# Side-chain chemistry at the interface between a nanobody and a FeoA-like domain

## The chemical problem

The target is the ferrous iron transporter FeoA-like domain-containing protein from Flammeovirga, and the binder is a nanobody, a single antibody domain. The surface to be recognised is mixed. Greasy and aromatic side chains lie beside acidic ones, and a basic residue sits close by. A binder must therefore cover nonpolar patches without burying unsatisfied polar groups, and must place its own charges opposite charges of the other sign. Everything said here about structure and binding is computed, not measured, and whether any of these designs binds in reality is unknown.

Both chains are numbered sequentially from their first residue.

Target sequence: MISLDTLPIGVVGIISEFSDKVVGSRLIELGLYPGKRIQVVRKAPFNGGLYIKSDKNAFAIGLTEAKSVFTTTD

Starting nanobody, the first template: QVQLQESGGGLVQAGGSLRLSCAGSGRFPSLAYLAWFRQAPGKEREFVSSISYSRGSPVYRDSVKGRFTIARDNAANAVYLQMNSLKPEDTAVYYCAALRRGQRNYYWGQGTQVTVSS

Co-folded model of the target and the binder:
Amino acid sequence: MISLDTLPIGVVGIISEFSDKVVGSRLIELGLYPGKRIQVVRKAPFNGGLYIKSDKNAFAIGLTEAKSVFTTTD
Amino acid sequence: QVQLQESGGGLVQAGGSLRLSCAGSGRFPSLAYLAWFRQAPGKEREFVSSISYSRGSPVYRDSVKGRFTIARDNAANAVYLQMNSLKPEDTAVYYCAALRRGQRNYYWGQGTQVTVSS
Repeated sequence: MISLDTLPIGVVGIISEFSDKVVGSRLIELGLYPGKRIQVVRKAPFNGGLYIKSDKNAFAIGLTEAKSVFTTTD
Repeated sequence: QVQLQESGGGLVQAGGSLRLSCAGSGRFPSLAYLAWFRQAPGKEREFVSSISYSRGSPVYRDSVKGRFTIARDNAANAVYLQMNSLKPEDTAVYYCAALRRGQRNYYWGQGTQVTVSS
């Protein structure tokens, strides 16, 4: 199990849990709850965050927020 | 090999409370991520709340935050949803669901009807 900020670009992760309830609540409102597929598409320069993709949607997330999102990989 | 059985649904007046229960069997308790979903007539099933086995940090959909409380009883292989200050908008079939770590497909219960009258 690895946090979203360490998921390599192009690797599909499966959301497992959240360690921060504010971040978890925000992601749930975007349809990103446990069991959903997630992928990092790009990393912004200068630690500016991650551009992430789910089924039909793409989102930006900060690095600090990404550390609280835990994933598994196959 | 995970079986989930909901109870506690019913008819209640707006402003009232209900407590939903979900009992699990099989290999349910050790690594499951536990959740409640709901489906109102004519709408897609939506996530309501979840709690993980290891960290126990509950997460809620904004529309129920502060009114609903999820709790897990590992000894009883059970999860609960305390629903307070109920509104007609909360009317739905409520489903207990479990997800093993790293899997994408939930195990689902049969659902329990919650009806909130004005």

In the starting model, the nanobody's Tyr33 (CDR1) lies against the target's Glu17 and Pro34. Ser52 and Ser54 (CDR2) hydrogen-bond to Glu17, and Val59 rests on Gly24 and Ile28. In CDR3, Leu99 covers Pro34, Arg104 lies on Ile14 but close to the like-charged Arg37, and Tyr106 contacts the target's own Tyr33 while its side chain hydrogen-bonds to the backbone of Pro34. From the framework, Phe37 and Phe47 add aromatic contacts to the target's Tyr33, Arg61 forms a salt bridge with Glu29, and Asp62 sits uncomfortably near that same acid.

## S52I with Y106L

With S52I and Y106L together, predicted binding comes out weaker than for the template. Ser52 loses its hydroxyl, and with it the means to hydrogen-bond to Glu17. Tyr106 loses both its aromatic ring, which lies on the target's Tyr33, and the hydroxyl that allows a hydrogen bond to the backbone of Pro34. The mutant's placement is too uncertain for its new contacts to be read. Lost polar contacts are a plausible reason, but the pair cannot say which mutation matters more. The template is unchanged.

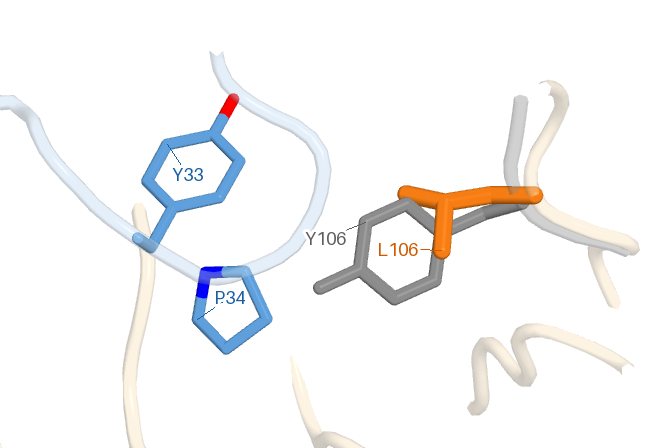
Close-up of Y106L laid onto the template's pose, with the old side chain in gray, the new one in orange and the target's Tyr33 and Pro34 in blue. Dashes in these pictures mark polar contacts in a single prediction; a bond that most other predictions lack is treated as absent in the text.

## Y106G

Predicted affinity of the nanobody for the target following Y106G, with the template as reference, decreases. This mutation tests the CDR3 position alone. Glycine has no side chain, so it can replace neither the contact with the target's Tyr33 nor the side-chain hydrogen bond to the Pro34 backbone. Again the mutant's pose is not reliable enough to interpret. The likely inference is that Tyr106 contributes in its own right; the role of Ser52 stays open. The template stands.

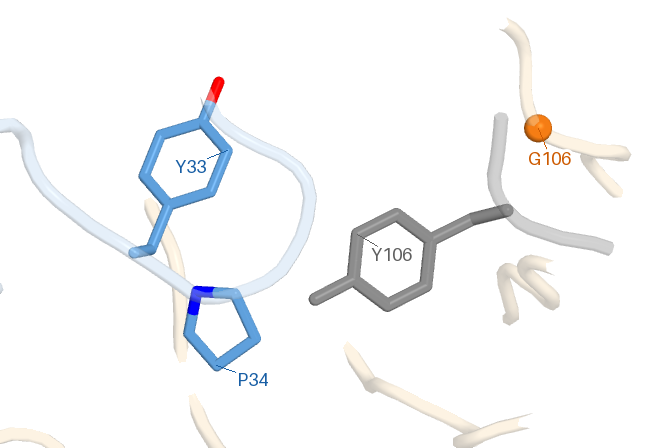
Close-up of Y106G, with the target's Tyr33 and Pro34 drawn.

## R101K

Annotation for R101K: predicted to be affinity-neutral. Arg101, in CDR3, only grazes the target's Met1, Ser16, Glu17 and Thr72, and Lys101 has no lasting contact at all. The pose shifts: the nanobody's Tyr33 gains hydrogen bonds to Ser16, and Phe47 reaches Pro34, while Leu99 leaves Pro34 and Arg104 leaves Ile14. The positive charge is kept and little was anchored here, which probably explains the small effect. The template does not change.

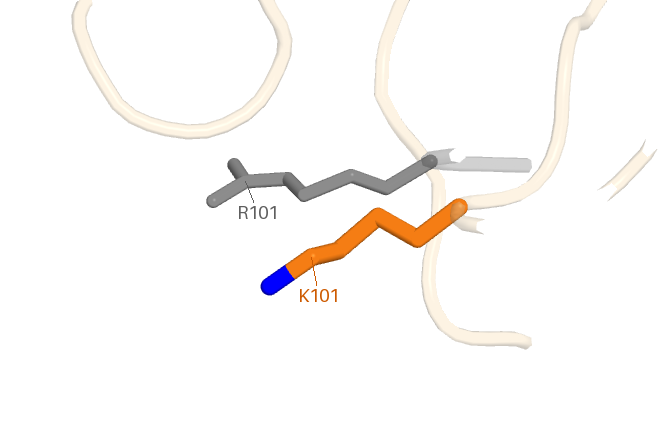
Close-up of R101K with the old binder laid onto the new pose; no target residue is close enough to be drawn.

## Q103E

The Q103E change seems to do nothing to predicted binding. Gln103, in CDR3, lies loosely near the target's Ile14 and Gly35. Glu103 comes near Arg37 instead, an attractive partner on paper, yet the contact remains slight and no salt bridge forms. Elsewhere Phe47 gains Pro34, whereas Leu99 loses it and Arg104 loses Ile14. Opposite charge seems to bring little when the groups do not truly engage. The template is retained.

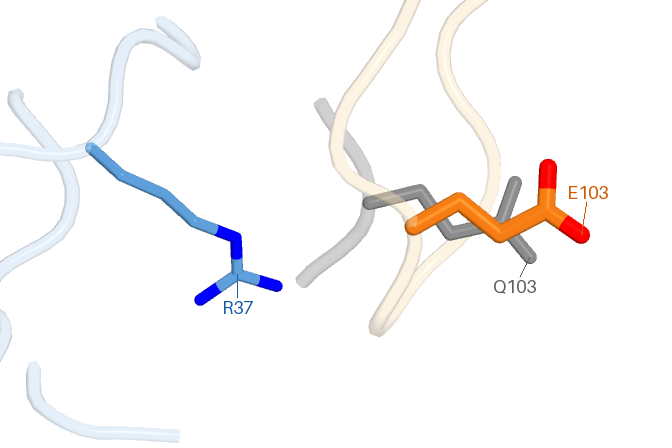
Close-up of Q103E with the old binder laid onto the new pose, showing the target's Arg37.

## Q103S

With Q103S, predicted binding comes out about equal to the template. The shorter, neutral serine also makes only a glancing approach to the target's Arg37. The nanobody's Tyr33 gains a hydrogen bond to Ser16, Phe47 meets Pro34 and Val59 meets Phe18; in return, Leu99 leaves Pro34 and Asp62 moves away from Glu29. Acidic and small polar side chains are thus both tolerated, consistent with a side chain that carries little of the interface. The template stays as it was.

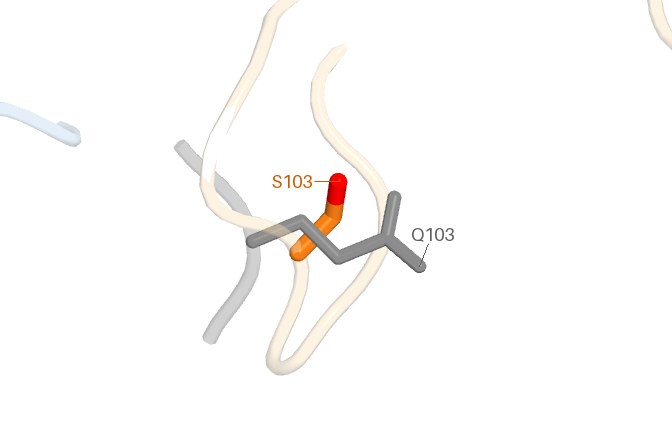
Close-up of Q103S with the old binder laid onto the new pose; no target residue is close enough to be drawn.

## A32R

Predicted affinity following A32R, with the template as reference, increases. Ala32, in CDR1, has no steady contact with the target. Arg32 forms a salt bridge with Asp74, near the target's C-terminus. The pose also shifts: the nanobody's Tyr33 now hydrogen-bonds to Ser16 and to the backbone of Ile15, and lies against Gly35, while Asp62 gives up its contacts with Glu29, including an unfavorable closeness of like charges. Pairing opposite charges is the simplest reason for the gain, though the shift may contribute. This mutant becomes the template.

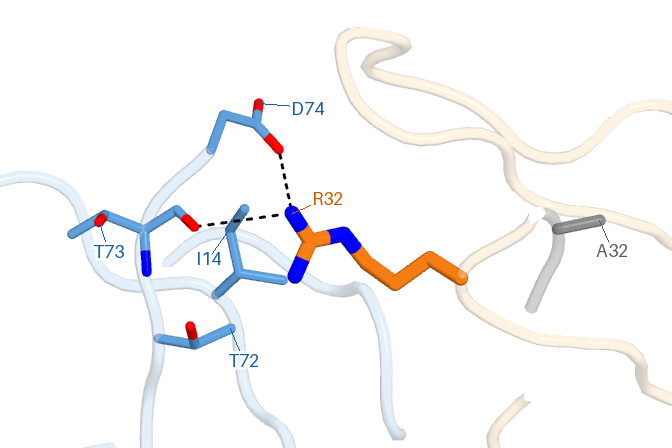
Close-up of A32R with the old binder laid onto the new pose, showing the target's Ile14, Thr72, Thr73 and Asp74.

## S54R with P58L

Annotation for S54R with P58L: predicted to be affinity-enhancing. Both residues are in CDR2. In the current template Ser54 no longer holds Glu17, and Pro58 has no steady contact either. Their replacements, Arg54 and Leu58, also make none. The one recorded gain is a hydrogen bond from the neighboring Ser57 to Glu17. An indirect effect on the loop is possible, but the contacts do not really explain the improvement, and the pair leaves the credit undivided. Both mutations are carried into the new template.

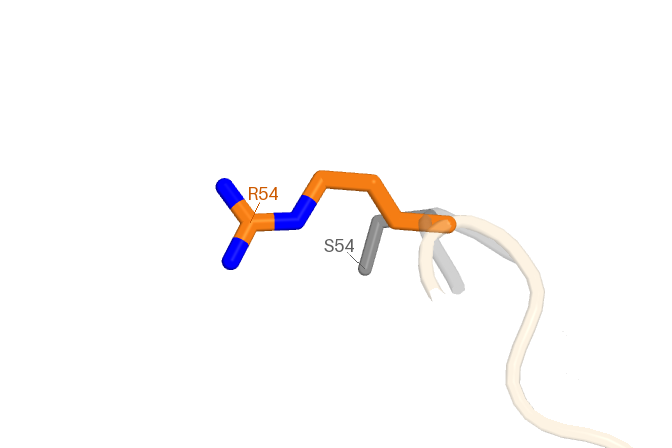
Close-up of S54R; no target residue is close enough to be drawn.

## Y33I

The Y33I change, in the nanobody's CDR1, seems to help predicted binding. Tyr33 has hydrogen bonds to Ser16 and to the backbone of Ile15, and touches Pro34 and Gly35. Ile33 keeps only Pro34. Around it, Arg32 comes to lie on Ile14, Arg55 on Met1 and Ser57 more closely on Glu17, although Tyr106 loses the target's Tyr33. A compact nonpolar side chain suits proline, and the gains nearby may outweigh the lost hydrogen bonds. This mutant is the new template.

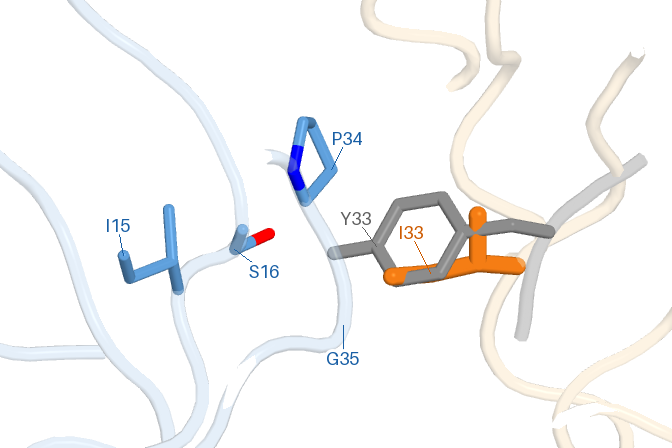
Close-up of Y33I, with the target's Ile15, Ser16, Pro34 and Gly35 drawn.

## S52N

With S52N, predicted binding comes out far weaker than for the template. Ser52 now has no steady contact, while Asn52 both hydrogen-bonds to and lies against the target's Glu29. It does so in a different pose, so the new bond comes with a rearranged interface. The bulkier amide may not fit the earlier arrangement; in any case, one added hydrogen bond does not compensate. The template is kept.

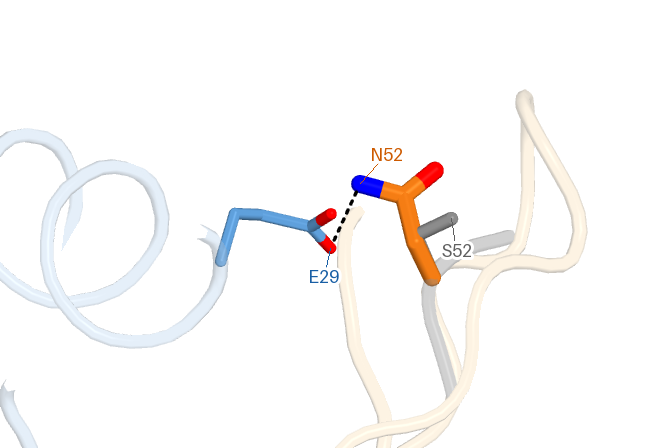
Close-up of S52N with the old binder laid onto the new pose, showing the target's Glu29.

## N105D

Predicted affinity following N105D, with the template as reference, is maintained. Neither Asn105 nor Asp105, in CDR3, has a steady contact with the target. The mutation adds a negative charge at nearly constant size, and with no partner nearby that charge probably has little to act on. The template remains.

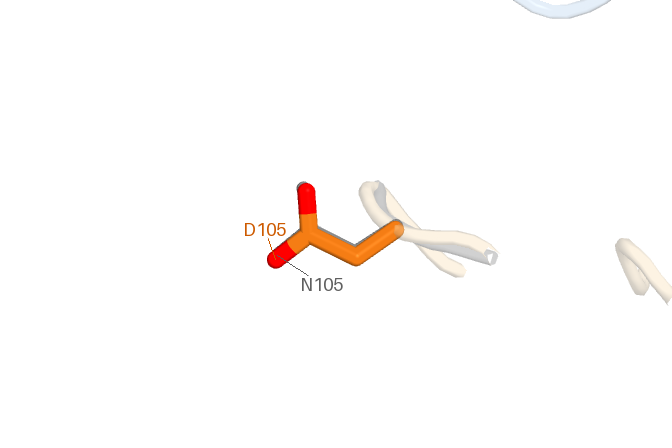
Close-up of N105D; no target residue is close enough to be drawn.

## S57D

Annotation for S57D: predicted to be strongly affinity-reducing. Ser57, in CDR2, hydrogen-bonds to the target's Glu17 and rests against it. Asp57 stays beside Glu17 but loses the hydrogen bond and sets one negative charge against another. Repulsion is the likely reason for the large loss. The template is not replaced.

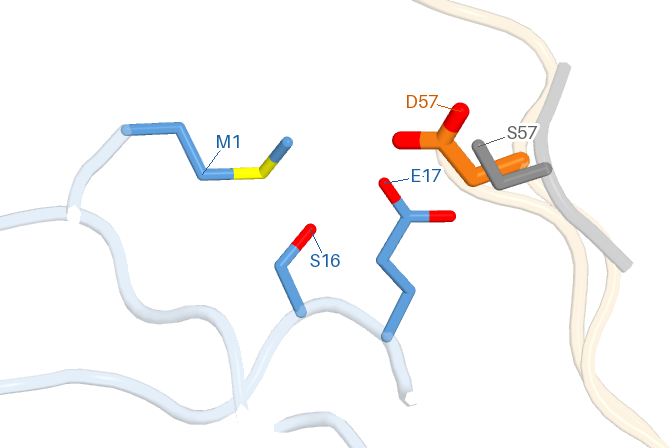
Close-up of S57D, with the target's Met1, Ser16 and Glu17 drawn.

## R101N

The R101N change seems to do nothing to predicted binding. In this template Arg101 merely brushes the target's Asp74, and Asn101 has no lasting contact. Val59 gains a contact with Glu17. Removing the positive charge costs no more than the earlier change to lysine, which suggests that Arg101 is not an anchor. The template holds.

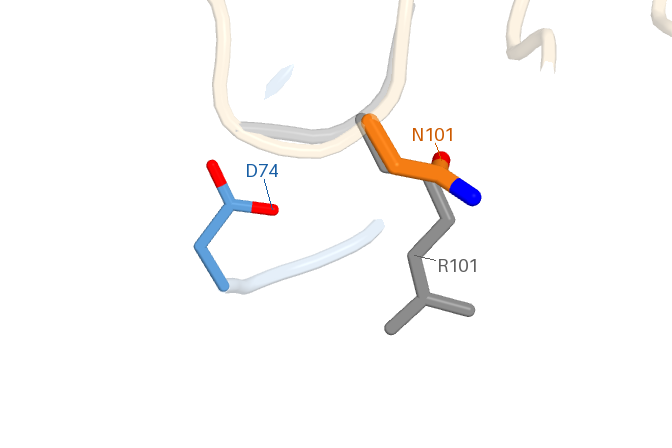
Close-up of R101N, with the target's Asp74 drawn.

## S52N with R100A

With S52N and R100A together, predicted binding comes out far weaker than for the template. Asn52 again engages Glu29 in a different pose. Position 100, in CDR3, has no steady contact as arginine or as alanine. Since S52N alone also brings a large loss, it may well account for this one, but any effect of R100A stays hidden. The template is unaltered.

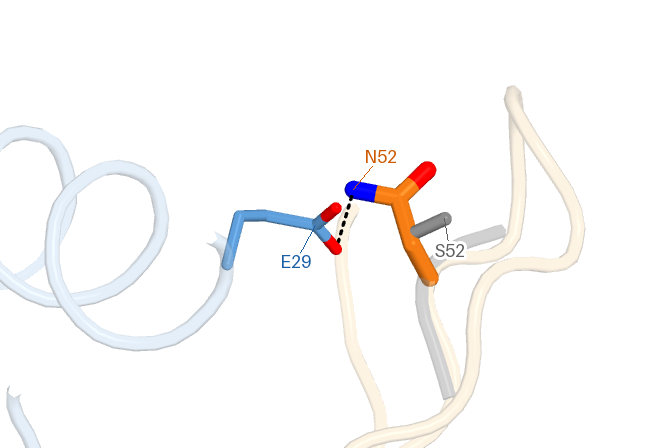
Close-up of S52N in the double mutant, with the old binder laid onto the new pose and the target's Glu29 drawn.

## Y106N

Predicted affinity following Y106N, with the template as reference, decreases. Tyr106 still hydrogen-bonds through its side chain to the backbone of the target's Pro34; Asn106 has no steady contact. Asparagine is polar but much smaller than tyrosine, so polarity without reach is probably not enough. The template is unchanged.

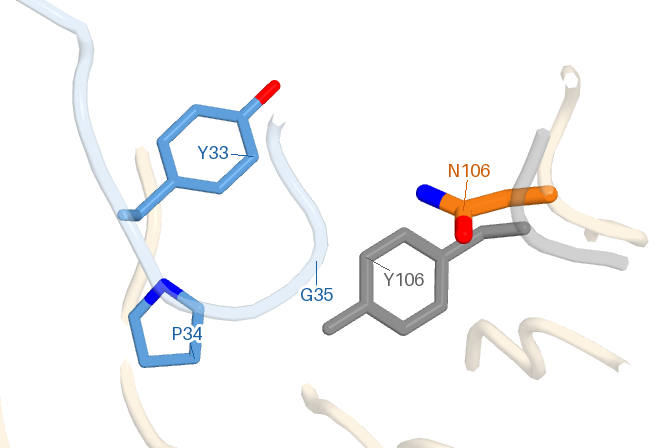
Close-up of Y106N, with the target's Tyr33, Pro34 and Gly35 drawn.

## S52N with Q103G

Annotation for S52N with Q103G: predicted to be strongly affinity-reducing. In the template Ser52 has no steady contact, and the backbone of residue 103 hydrogen-bonds to Arg37. The mutant's pose is too uncertain to show what either replacement does. S52N is costly by itself, so the part played by Q103G cannot be separated. The template persists.

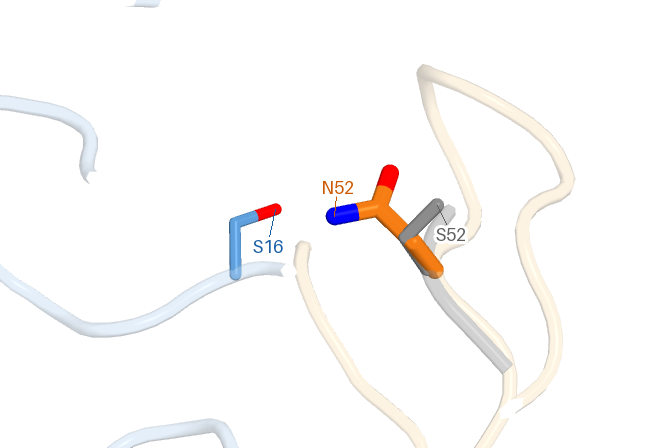
Close-up of S52N in the double mutant, laid onto the template's pose, with the target's Ser16 drawn.

## S57R

The S57R change seems to hurt predicted binding. Ser57 gives up its hydrogen bond to and contact with Glu17, and Arg57 instead hydrogen-bonds to the backbone of Glu29 in a different pose. Arginine has the charge to complement Glu17 yet does not settle there; its size is a likely obstacle. The template is retained.

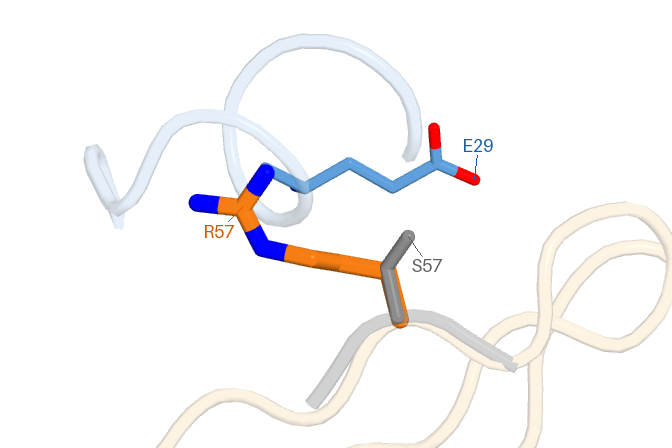
Close-up of S57R with the old binder laid onto the new pose, showing the target's Glu29.

## S50G

With S50G, predicted binding comes out weaker than for the template. Ser50, in CDR2, only skims the target's Pro34, and Gly50 loses even that. Arg55 moves from Met1 to Glu17, Val59 gains Ile28, and the backbone of Tyr60 gains a hydrogen bond to Ser25. Against this, Arg32 leaves Ile14 and Ser57 loses its hydrogen bond to Glu17. Glycine's flexibility may loosen the loop, but the mixed contacts do not settle the matter. The template stays.

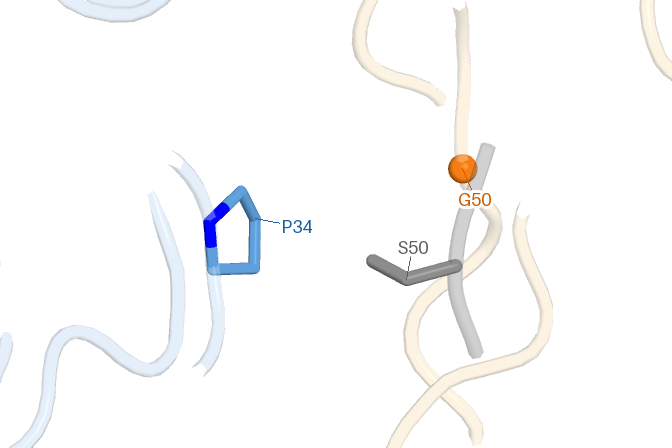
Close-up of S50G, with the target's Pro34 drawn.

## The best design

The best design carries A32R, S54R, P58L and Y33I, and is predicted to bind far more strongly than the starting nanobody. Its modelled interface earns only moderate confidence.

Best nanobody sequence: QVQLQESGGGLVQAGGSLRLSCAGSGRFPSLRILAWFRQAPGKEREFVSSISYRRGSLVYRDSVKGRFTIARDNAANAVYLQMNSLKPEDTAVYYCAALRRGQRNYYWGQGTQVTVSS

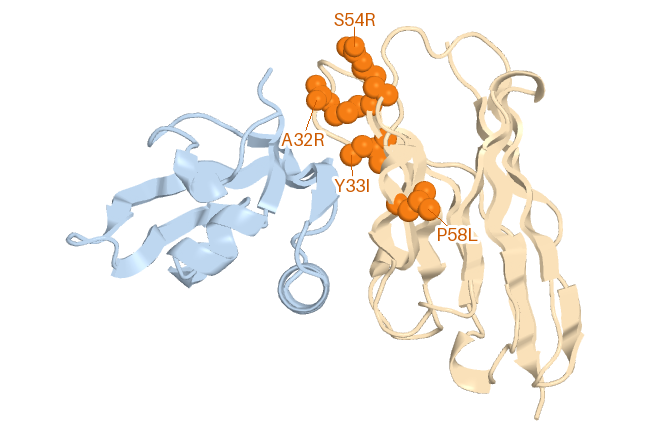
The whole complex, with the target in pale blue, the binder in pale orange and the side chains that differ from the start as orange spheres.

## What this target wants from a binder

The predictions favor a basic side chain at nanobody position 32, where Arg32 pairs with the target's Asp74 and also reaches Ile14 and Thr72. Beside it, position 33 favors a compact nonpolar residue against Pro34.

In CDR2, position 57 wants a small, neutral, hydrogen-bonding side chain next to Glu17: aspartate brings like charge, and arginine is predicted to lose the contact. Serine is also preferred at positions 50 and 52. Asparagine at 52 goes with a large predicted loss in every mutant that contains it, even where it gains Glu29. Arginine at 54 and leucine at 58 are favored only as a pair, for reasons the contacts leave unclear.

In CDR3, position 106 wants tyrosine, whose side chain reaches the backbone of Pro34; glycine and asparagine both weaken predicted binding, as does leucine when combined with S52I. Positions 101, 103 and 105 tolerate the single changes tried, so they offer room for variation rather than obvious anchors. Arg104 remains close to the like-charged Arg37, an untested weakness.

Above all, the predictions advise against placing acid beside Glu17, and against trading a settled pose for one attractive new hydrogen bond.